Client: How can a nanobody grip a patch where greasy side chains lie between positive and negative charges? The target is the mRNA interferase RelE/StbE from Fodinibius.

Target sequence: MPRSYNVVFSKRARRDIKKMDPDAQAQIIEAAEALAENPRPQSSKPMRGEYKGFWRERTGNYRIIYEIQDQKLVVFVIRAGHRKDIYT

Starting nanobody: QVQLVESVGGLVQPGDSLRLSCAASGPTFSIKNYAWFRQVPGKEREFVSHIYWNGITEYADSVEGRFTISRDSAKRTVYLQMNTLAPEDTAAYYCAASVRTALLFDEPKDYDSWGQGTLVTVSS

Predicted structure:
């Protein structure tokens, strides 16, 4: 059986991504796909404060906020967007 | 490469049920996700349902509670059980597949393979 994680986008994360231009969408989706194979890459860091329990992946000027559900093998993405916008 | 073939649809009455199947052939072990879309002439394809390779499902609001997507990996087949059919469900139904796990499941552009479509007509 494959050991890759499923990547599931929350309703909010889908709205975040759909508002972006096509190149930004592709870059975010590609980075999220990589998380399916390795949910804890060196480019990602655990978050604090309001987002405690979540992780933040970076890809260029974009950020992906997600939860790692190891028991279900799910990467649950709750937000994605430009670094300037994602925390507001 | 991957070929998808939907079962024959049909003409049914309101309130009826119908089960569609979609048989996959070719390098099907690479497929991560399946979906069903539908299209009414003159409109864009509409998302119906999605299934991840671990069995998690998603549904359009208009069909949730009435339609059920499932898959049988041994038979390389995905199904759509459609219950409580109404005239607004009349459409060509398309099976779709993707080899990627990270996609916006309700976007047709994210699917790599498509069936030819099968017509379901619910009489008014």
């Amino acid at each position: 059986m494959p050991r890759s994680y499923n990547v599931v986008f929350s309703k909010r994360a889908r709205r975040d991504i759909k508002k972006m231009d096509p190149d930004a969408q592709a870059q975010i989706i590609e980075a999220a796909e990589a998380l399916a194979e390795n949910p804890r890459p060196q480019s990602s860091k655990p978050m604090r404060g309001e987002y405690k329990g979540f992780w933040r992946e970076r890809t260029g000027n974009y950020r992906i906020i997600y939860e790692i559900q190891d028991q279900k093998l799910v990467v649950f993405v709750i937000r994605a967007g430009h670094r300037k916008d994602i925390y507001t | 490469q991957v070929q998808l073939v939907e079962s024959v649809g049909g003409l049914v009455q309101p309130g009826d049920s119908l089960r569609l199947s979609c048989a996959a052939s070719g390098p099907t072990f690479s497929i991560k996700n399946y979906a069903w879309f539908r299209q009414v002439p003159g409109k864009e394809r509409e998302f119906v349902s999605h299934i991840y390779w671990n069995g998690i499902t998603e549904y359009a609001d208009s069909v949730e509670g009435r339609f059920t997507i499932s898959r049988d990996s041994a038979k390389r087949t995905v199904y759509l059980q459609m219950n409580t059919l109404a005239p607004e469900d009349t459409a060509a139904y398309y099976c779709a597949a993707s080899v990627r796990t990270a996609l916006l499941f309700d976007e047709p552009k994210d699917y790599d393979s498509w069936g030819q479509g099968t017509l379901v007509t619910v009489s008014s």

Consultant: At the start, the binder's CDR3 sets L104 among target F9, I17 and I29, pairs D106 and E107 with target K18, and hydrogen bonds to target E33. CDR2 lies against a target strand at N6 and V8. Numbering is sequential along each chain, not an antibody scheme. All structures and effects on binding here are computed, not measured.

Client: Each mutation goes into the binder's baseline, the best design so far. What does L104E do?

Consultant: Predicted affinity decreases sharply. Leucine nestles among target F9, I17, I29, R14 and K18, whereas the glutamate design has no reliable placement. Burying a charge there is probably costly.

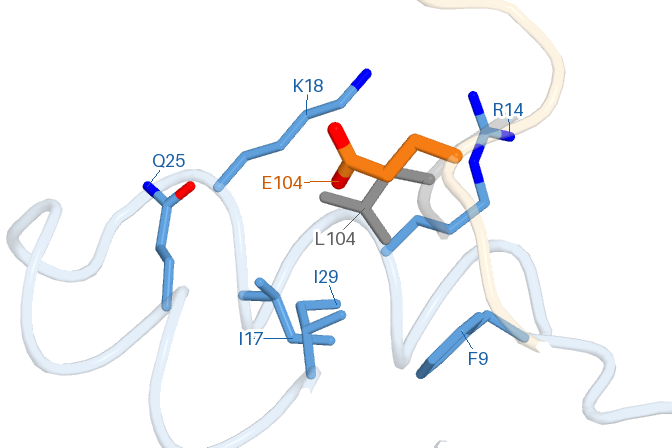
L104E beside target F9, I17 and I29, with the old side chain gray, the new one orange and target residues blue. Only one of the repeated predictions is pictured each time, with dashes for its possible hydrogen bonds; the text counts only contacts that most of the models share.

Client: And Y52W, in CDR2?

Consultant: It is predicted to bind worse. Tyrosine rests on target V8; with tryptophan the docking becomes uncertain, perhaps because the larger ring fits poorly.

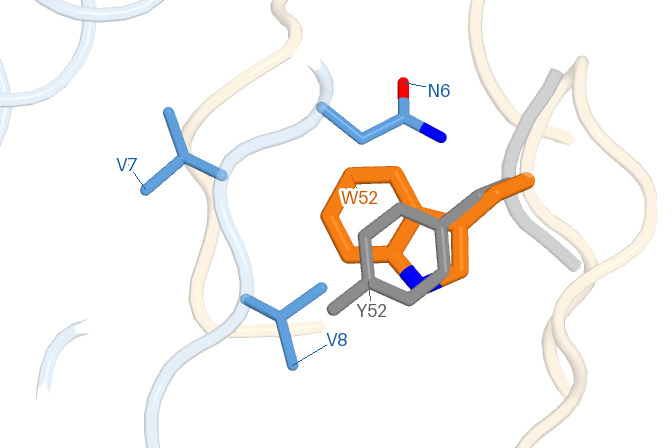
Y52W beside target N6, V7 and V8.

Client: What about E107D?

Consultant: Predicted affinity is about unchanged. The shorter acid gives up glutamate's salt bridge to target K18 and finds no lasting partner, so that bridge seems dispensable.

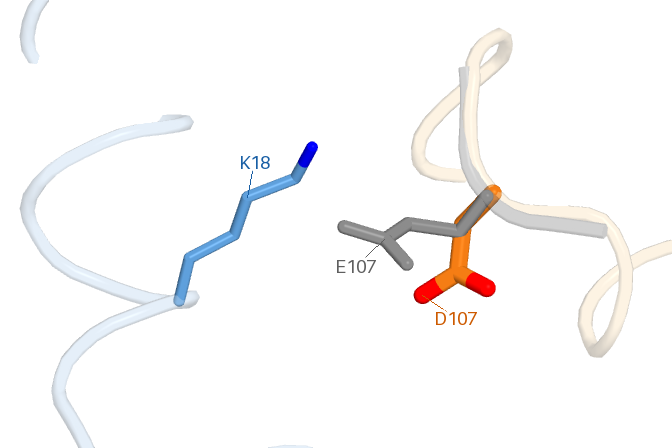
E107D beside target K18.

Client: How does T101N fare?

Consultant: It is predicted to bind better and becomes the baseline. Asparagine keeps threonine's hydrogen bonds to target E33, touches A36 and adds a backbone-to-backbone bond with V7. Binder W53 also meets target L73. The loop may simply sit more snugly.

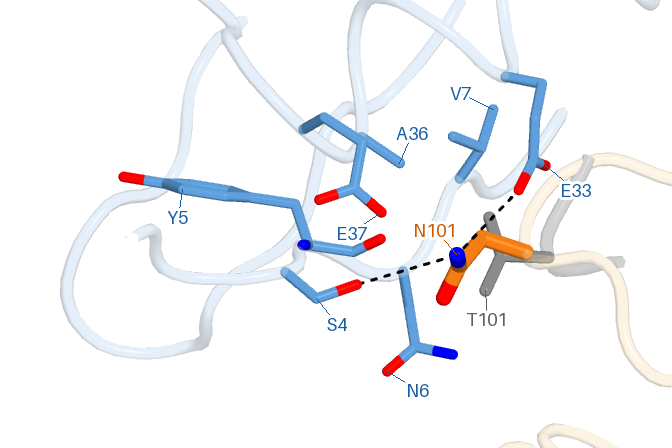
T101N beside target V7, E33 and A36.

Client: And N101A from there?

Consultant: The prediction hardly moves, so N101 stays. Alanine loses the side-chain bond to target E33 and the A36 contact but keeps both backbone bonds, while binder K32 bonds to target S4. The backbone may matter most here.

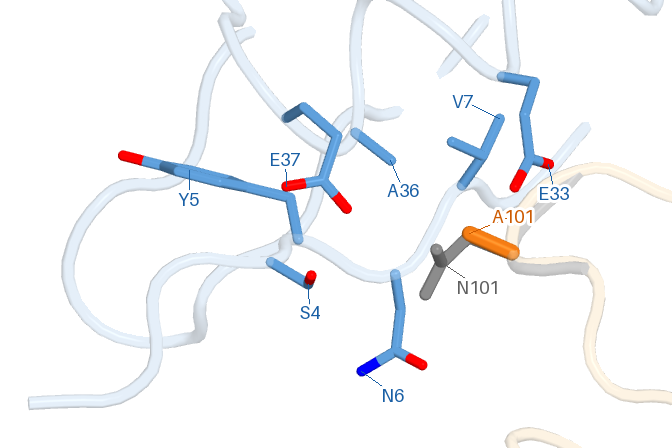
N101A beside target V7, E33 and A36.

Client: What happens with D106T?

Consultant: It is predicted to bind far worse. Neutral threonine cannot replace aspartate's salt bridge to target K18, and the complex has no dependable arrangement.

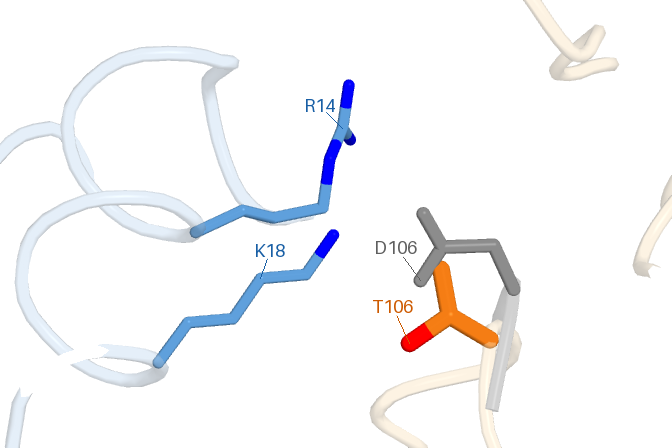
D106T beside target R14 and K18.

Client: R100K?

Consultant: Predicted affinity holds level. Arginine grazes target I29 and E33, and lysine only E33, but both offer a positive charge near that acid.

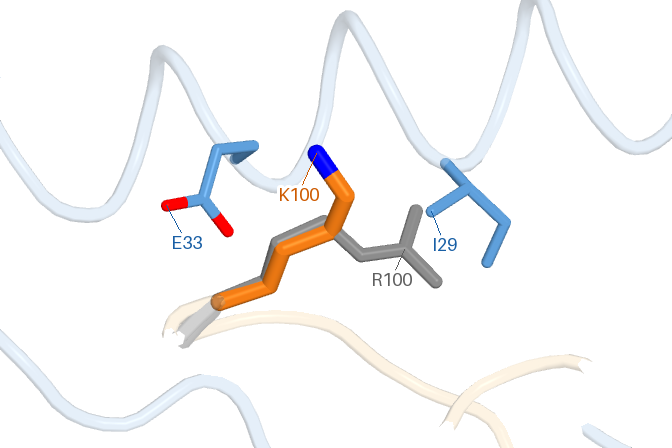
R100K beside target I29 and E33.

Client: What does L103V do?

Consultant: Predicted affinity increases, making this the baseline. Either side chain only brushes target F9. Binder R100 settles against target E33, while binder Y52 loses touch with target N6 and binder N101 loses its backbone bond to target V7. These shifts do not clearly explain the gain, though valine might change the loop's shape.

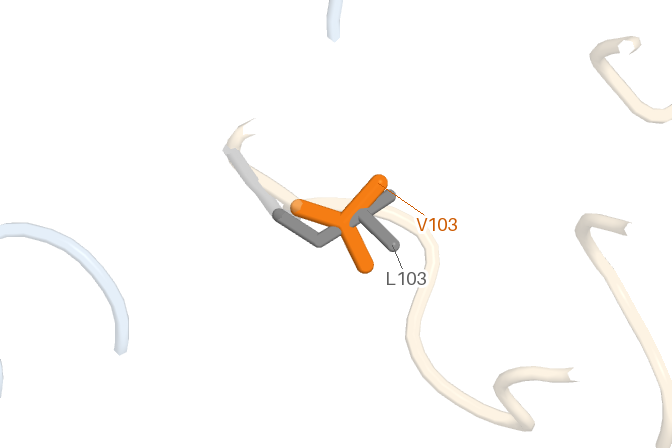
L103V, with no target residue near enough to draw.

Client: And N101S?

Consultant: It is predicted to bind about as well, and N101 remains. Serine keeps only the backbone bond to target E33. As with alanine, asparagine's side-chain contacts appear optional, leaving its advantage over threonine unexplained.

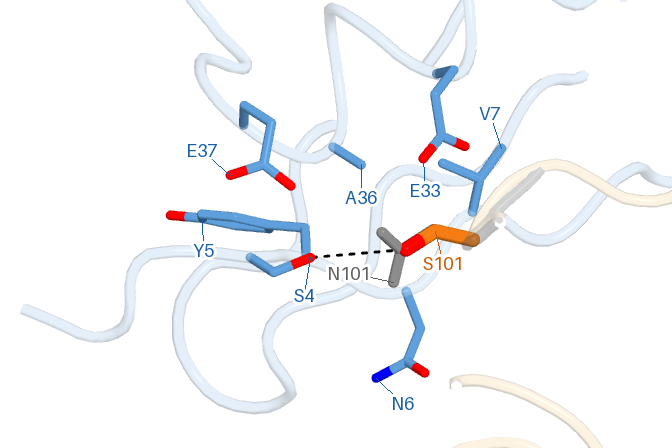
N101S beside target E33 and A36.

Client: What about W53S?

Consultant: This design is predicted to bind better and takes over as the baseline. Tryptophan by now only skims target P2 and N6, whereas serine hydrogen bonds to N6. A small polar group plausibly suits this spot better than a large, underused ring.

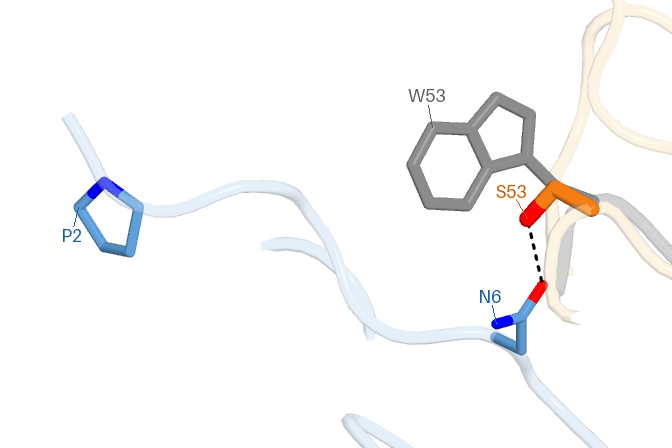
W53S beside target P2 and N6.

Client: F105V?

Consultant: There is little change in predicted affinity, so F105 stays. Phenylalanine lies against target R14, which valine scarcely reaches. New salt bridges, from binder E58 to target R14 and binder D61 to target K11, may compensate.

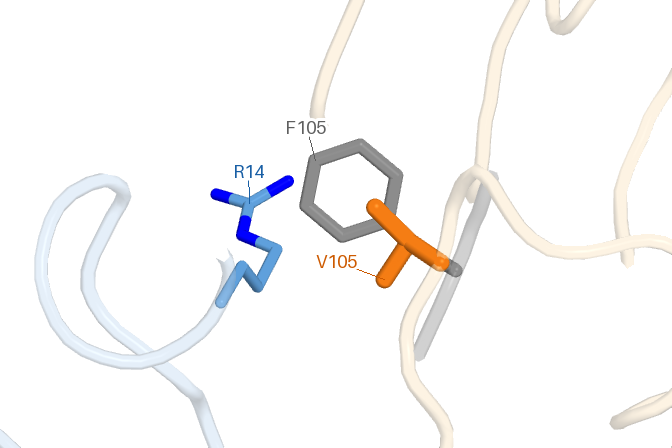
F105V beside target R14.

Client: How does L104K fare?

Consultant: It is predicted to bind much worse. Leucine's fit against target F9, R14, I17 and I29 gives way to an uncertain docking. With both charges disfavored, this pocket seems to need a hydrophobic occupant.

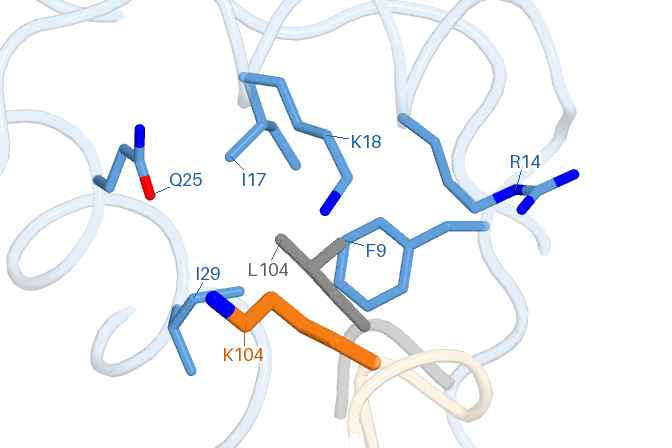
L104K beside target F9, R14, I17 and I29.

Client: And F105M?

Consultant: Predicted affinity decreases steeply. The ring against target R14 is gone, and the design has no trustworthy placement. Ring loss alone cannot explain this, since valine is tolerated.

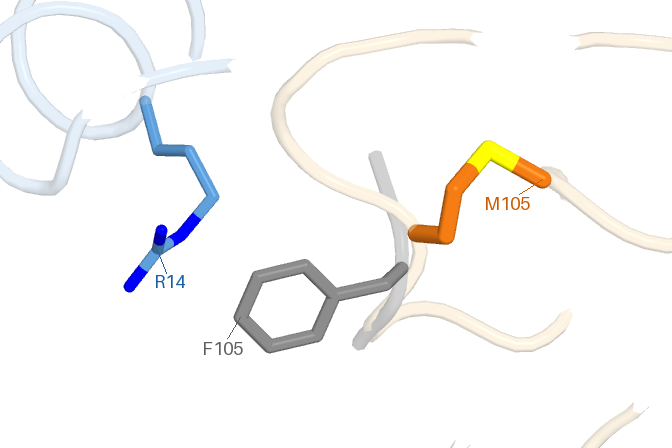
F105M beside target R14, with the variant laid onto the earlier design's pose.

Client: What does E58Q do?

Consultant: It is predicted to bind far worse. Glutamate only grazes target V8, and glutamine grazes V8 and R14, so direct contacts explain little. The lost negative charge may matter near R14.

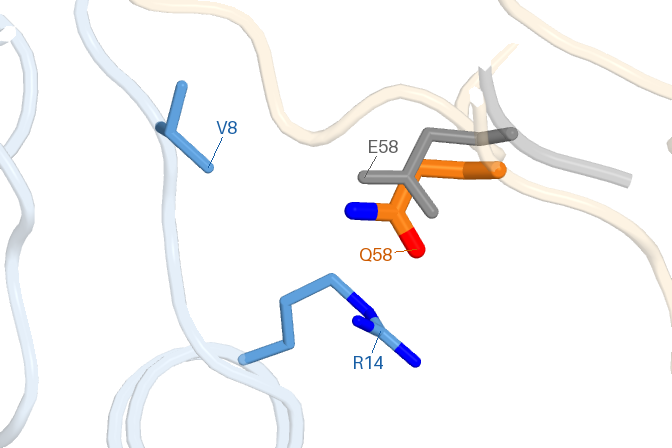
E58Q beside target V8 and R14.

Client: D106E?

Consultant: Predicted affinity stays about the same, and D106 is kept. The longer acid trades the salt bridge with target K18 for one with R14, suggesting that either partner will serve.

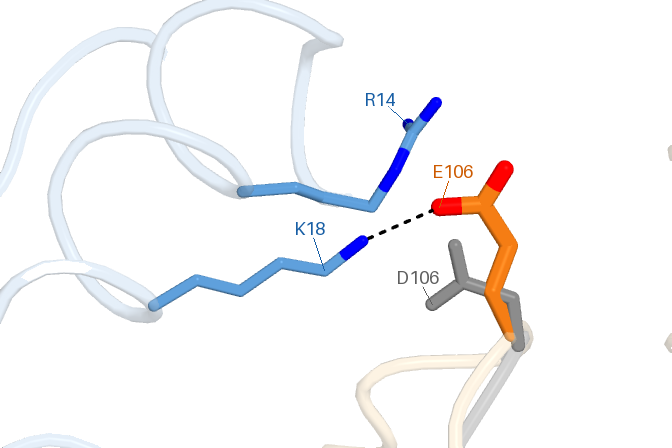
D106E beside target R14 and K18.

Client: And D106W?

Consultant: A large decrease in affinity is predicted. Tryptophan leans on target R14, but the K18 salt bridge disappears. Other contacts shift: binder N54 moves from target N6 to V74, for example, and binder R100 and A102 lose target E33 and A32, respectively. Alongside threonine and glutamate, this points to a need for negative charge.

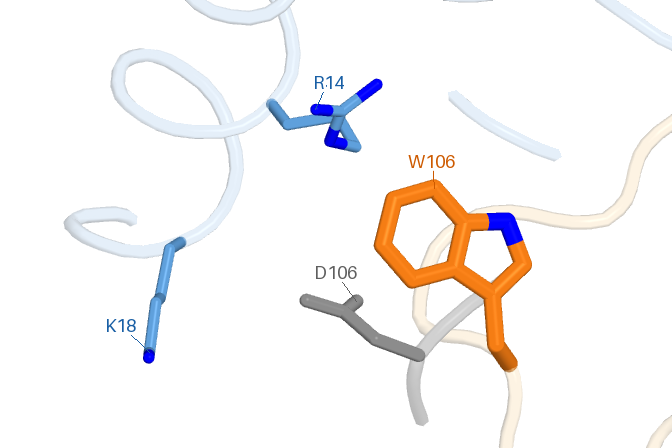
D106W beside target R14 and K18.

Client: What about F105L?

Consultant: It is predicted to bind much worse. Leucine still lies against target R14, though binder N101 loses a hydrogen bond to target E33. The contacts do not establish why valine is tolerated while leucine and methionine are not.

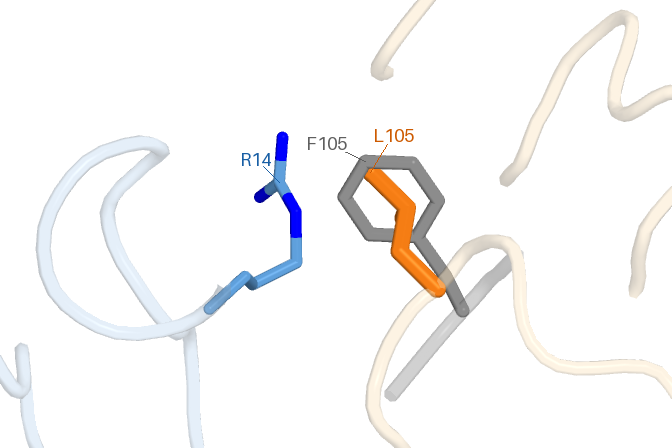
F105L beside target R14.

Client: E58H?

Consultant: Predicted affinity decreases greatly. Histidine loses even the faint contact with target V8, although binder Y52 now touches target V7 and bonds to its backbone. Like glutamine, histidine removes a negative charge, the likely common cause.

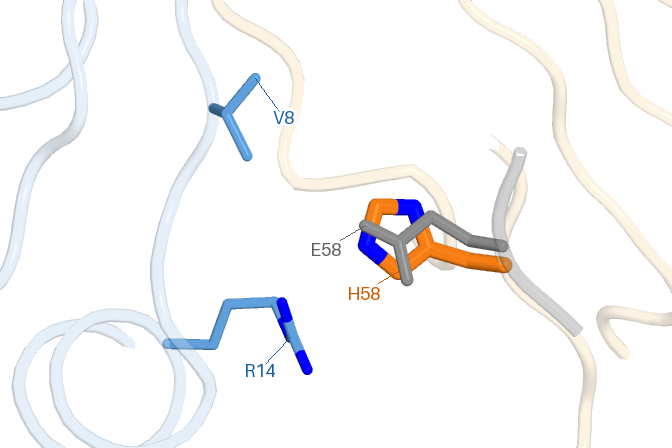
E58H beside target V8 and R14.

Client: And R100Q?

Consultant: It is predicted to bind far worse. Glutamine rests against target E33 just as arginine does, but is neutral. Since lysine is tolerated in an earlier baseline, attraction to that acid probably counts.

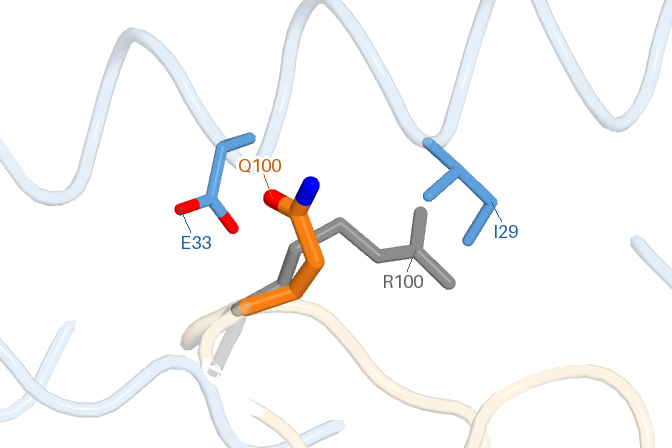
R100Q beside target I29 and E33.

Client: Which design comes out best overall?

Consultant: W53S/T101N/L103V, which is predicted to bind far better than the start, with a confidently modelled interface.

Final nanobody: QVQLVESVGGLVQPGDSLRLSCAASGPTFSIKNYAWFRQVPGKEREFVSHIYSNGITEYADSVEGRFTISRDSAKRTVYLQMNTLAPEDTAAYYCAASVRNAVLFDEPKDYDSWGQGTLVTVSS

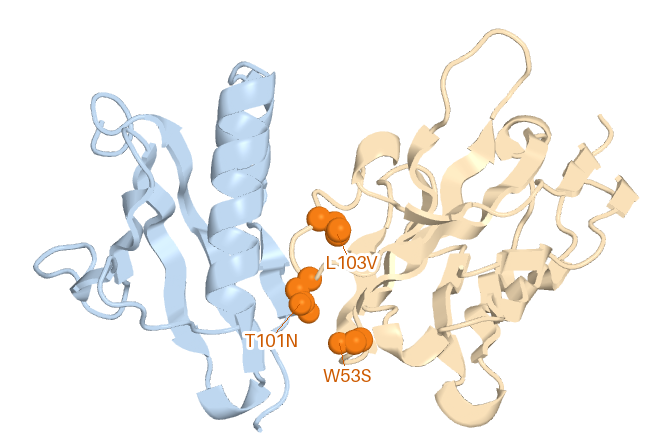
The final complex, with the target pale blue, the binder pale orange and side chains that differ from the start as orange spheres.

Client: So what does this target want from a binder?

Consultant: The predictions favor a hydrophobic anchor with matching charges around it. Binder L104 fills the pocket of target F9, I17 and I29, while A102 lies against target V7, F9 and A32, and the backbone at binder 101 and 102 bonds to target E33. Near target R14 and K18, they favor an acid at binder 106 and glutamate at 58; the salt bridge from 107 matters less. Near target E33, they favor arginine or lysine at binder 100.

Along the target strand, tyrosine at binder 52 and a small hydrogen-bonding serine at 53 are preferred. Position 101 accepts asparagine, alanine or serine, valine beats leucine at 103, and 105 takes phenylalanine or valine. The changes to avoid, on these predictions, are a charge at 104, loss of charge at 58, 100 or 106, tryptophan at 52, and leucine or methionine at 105.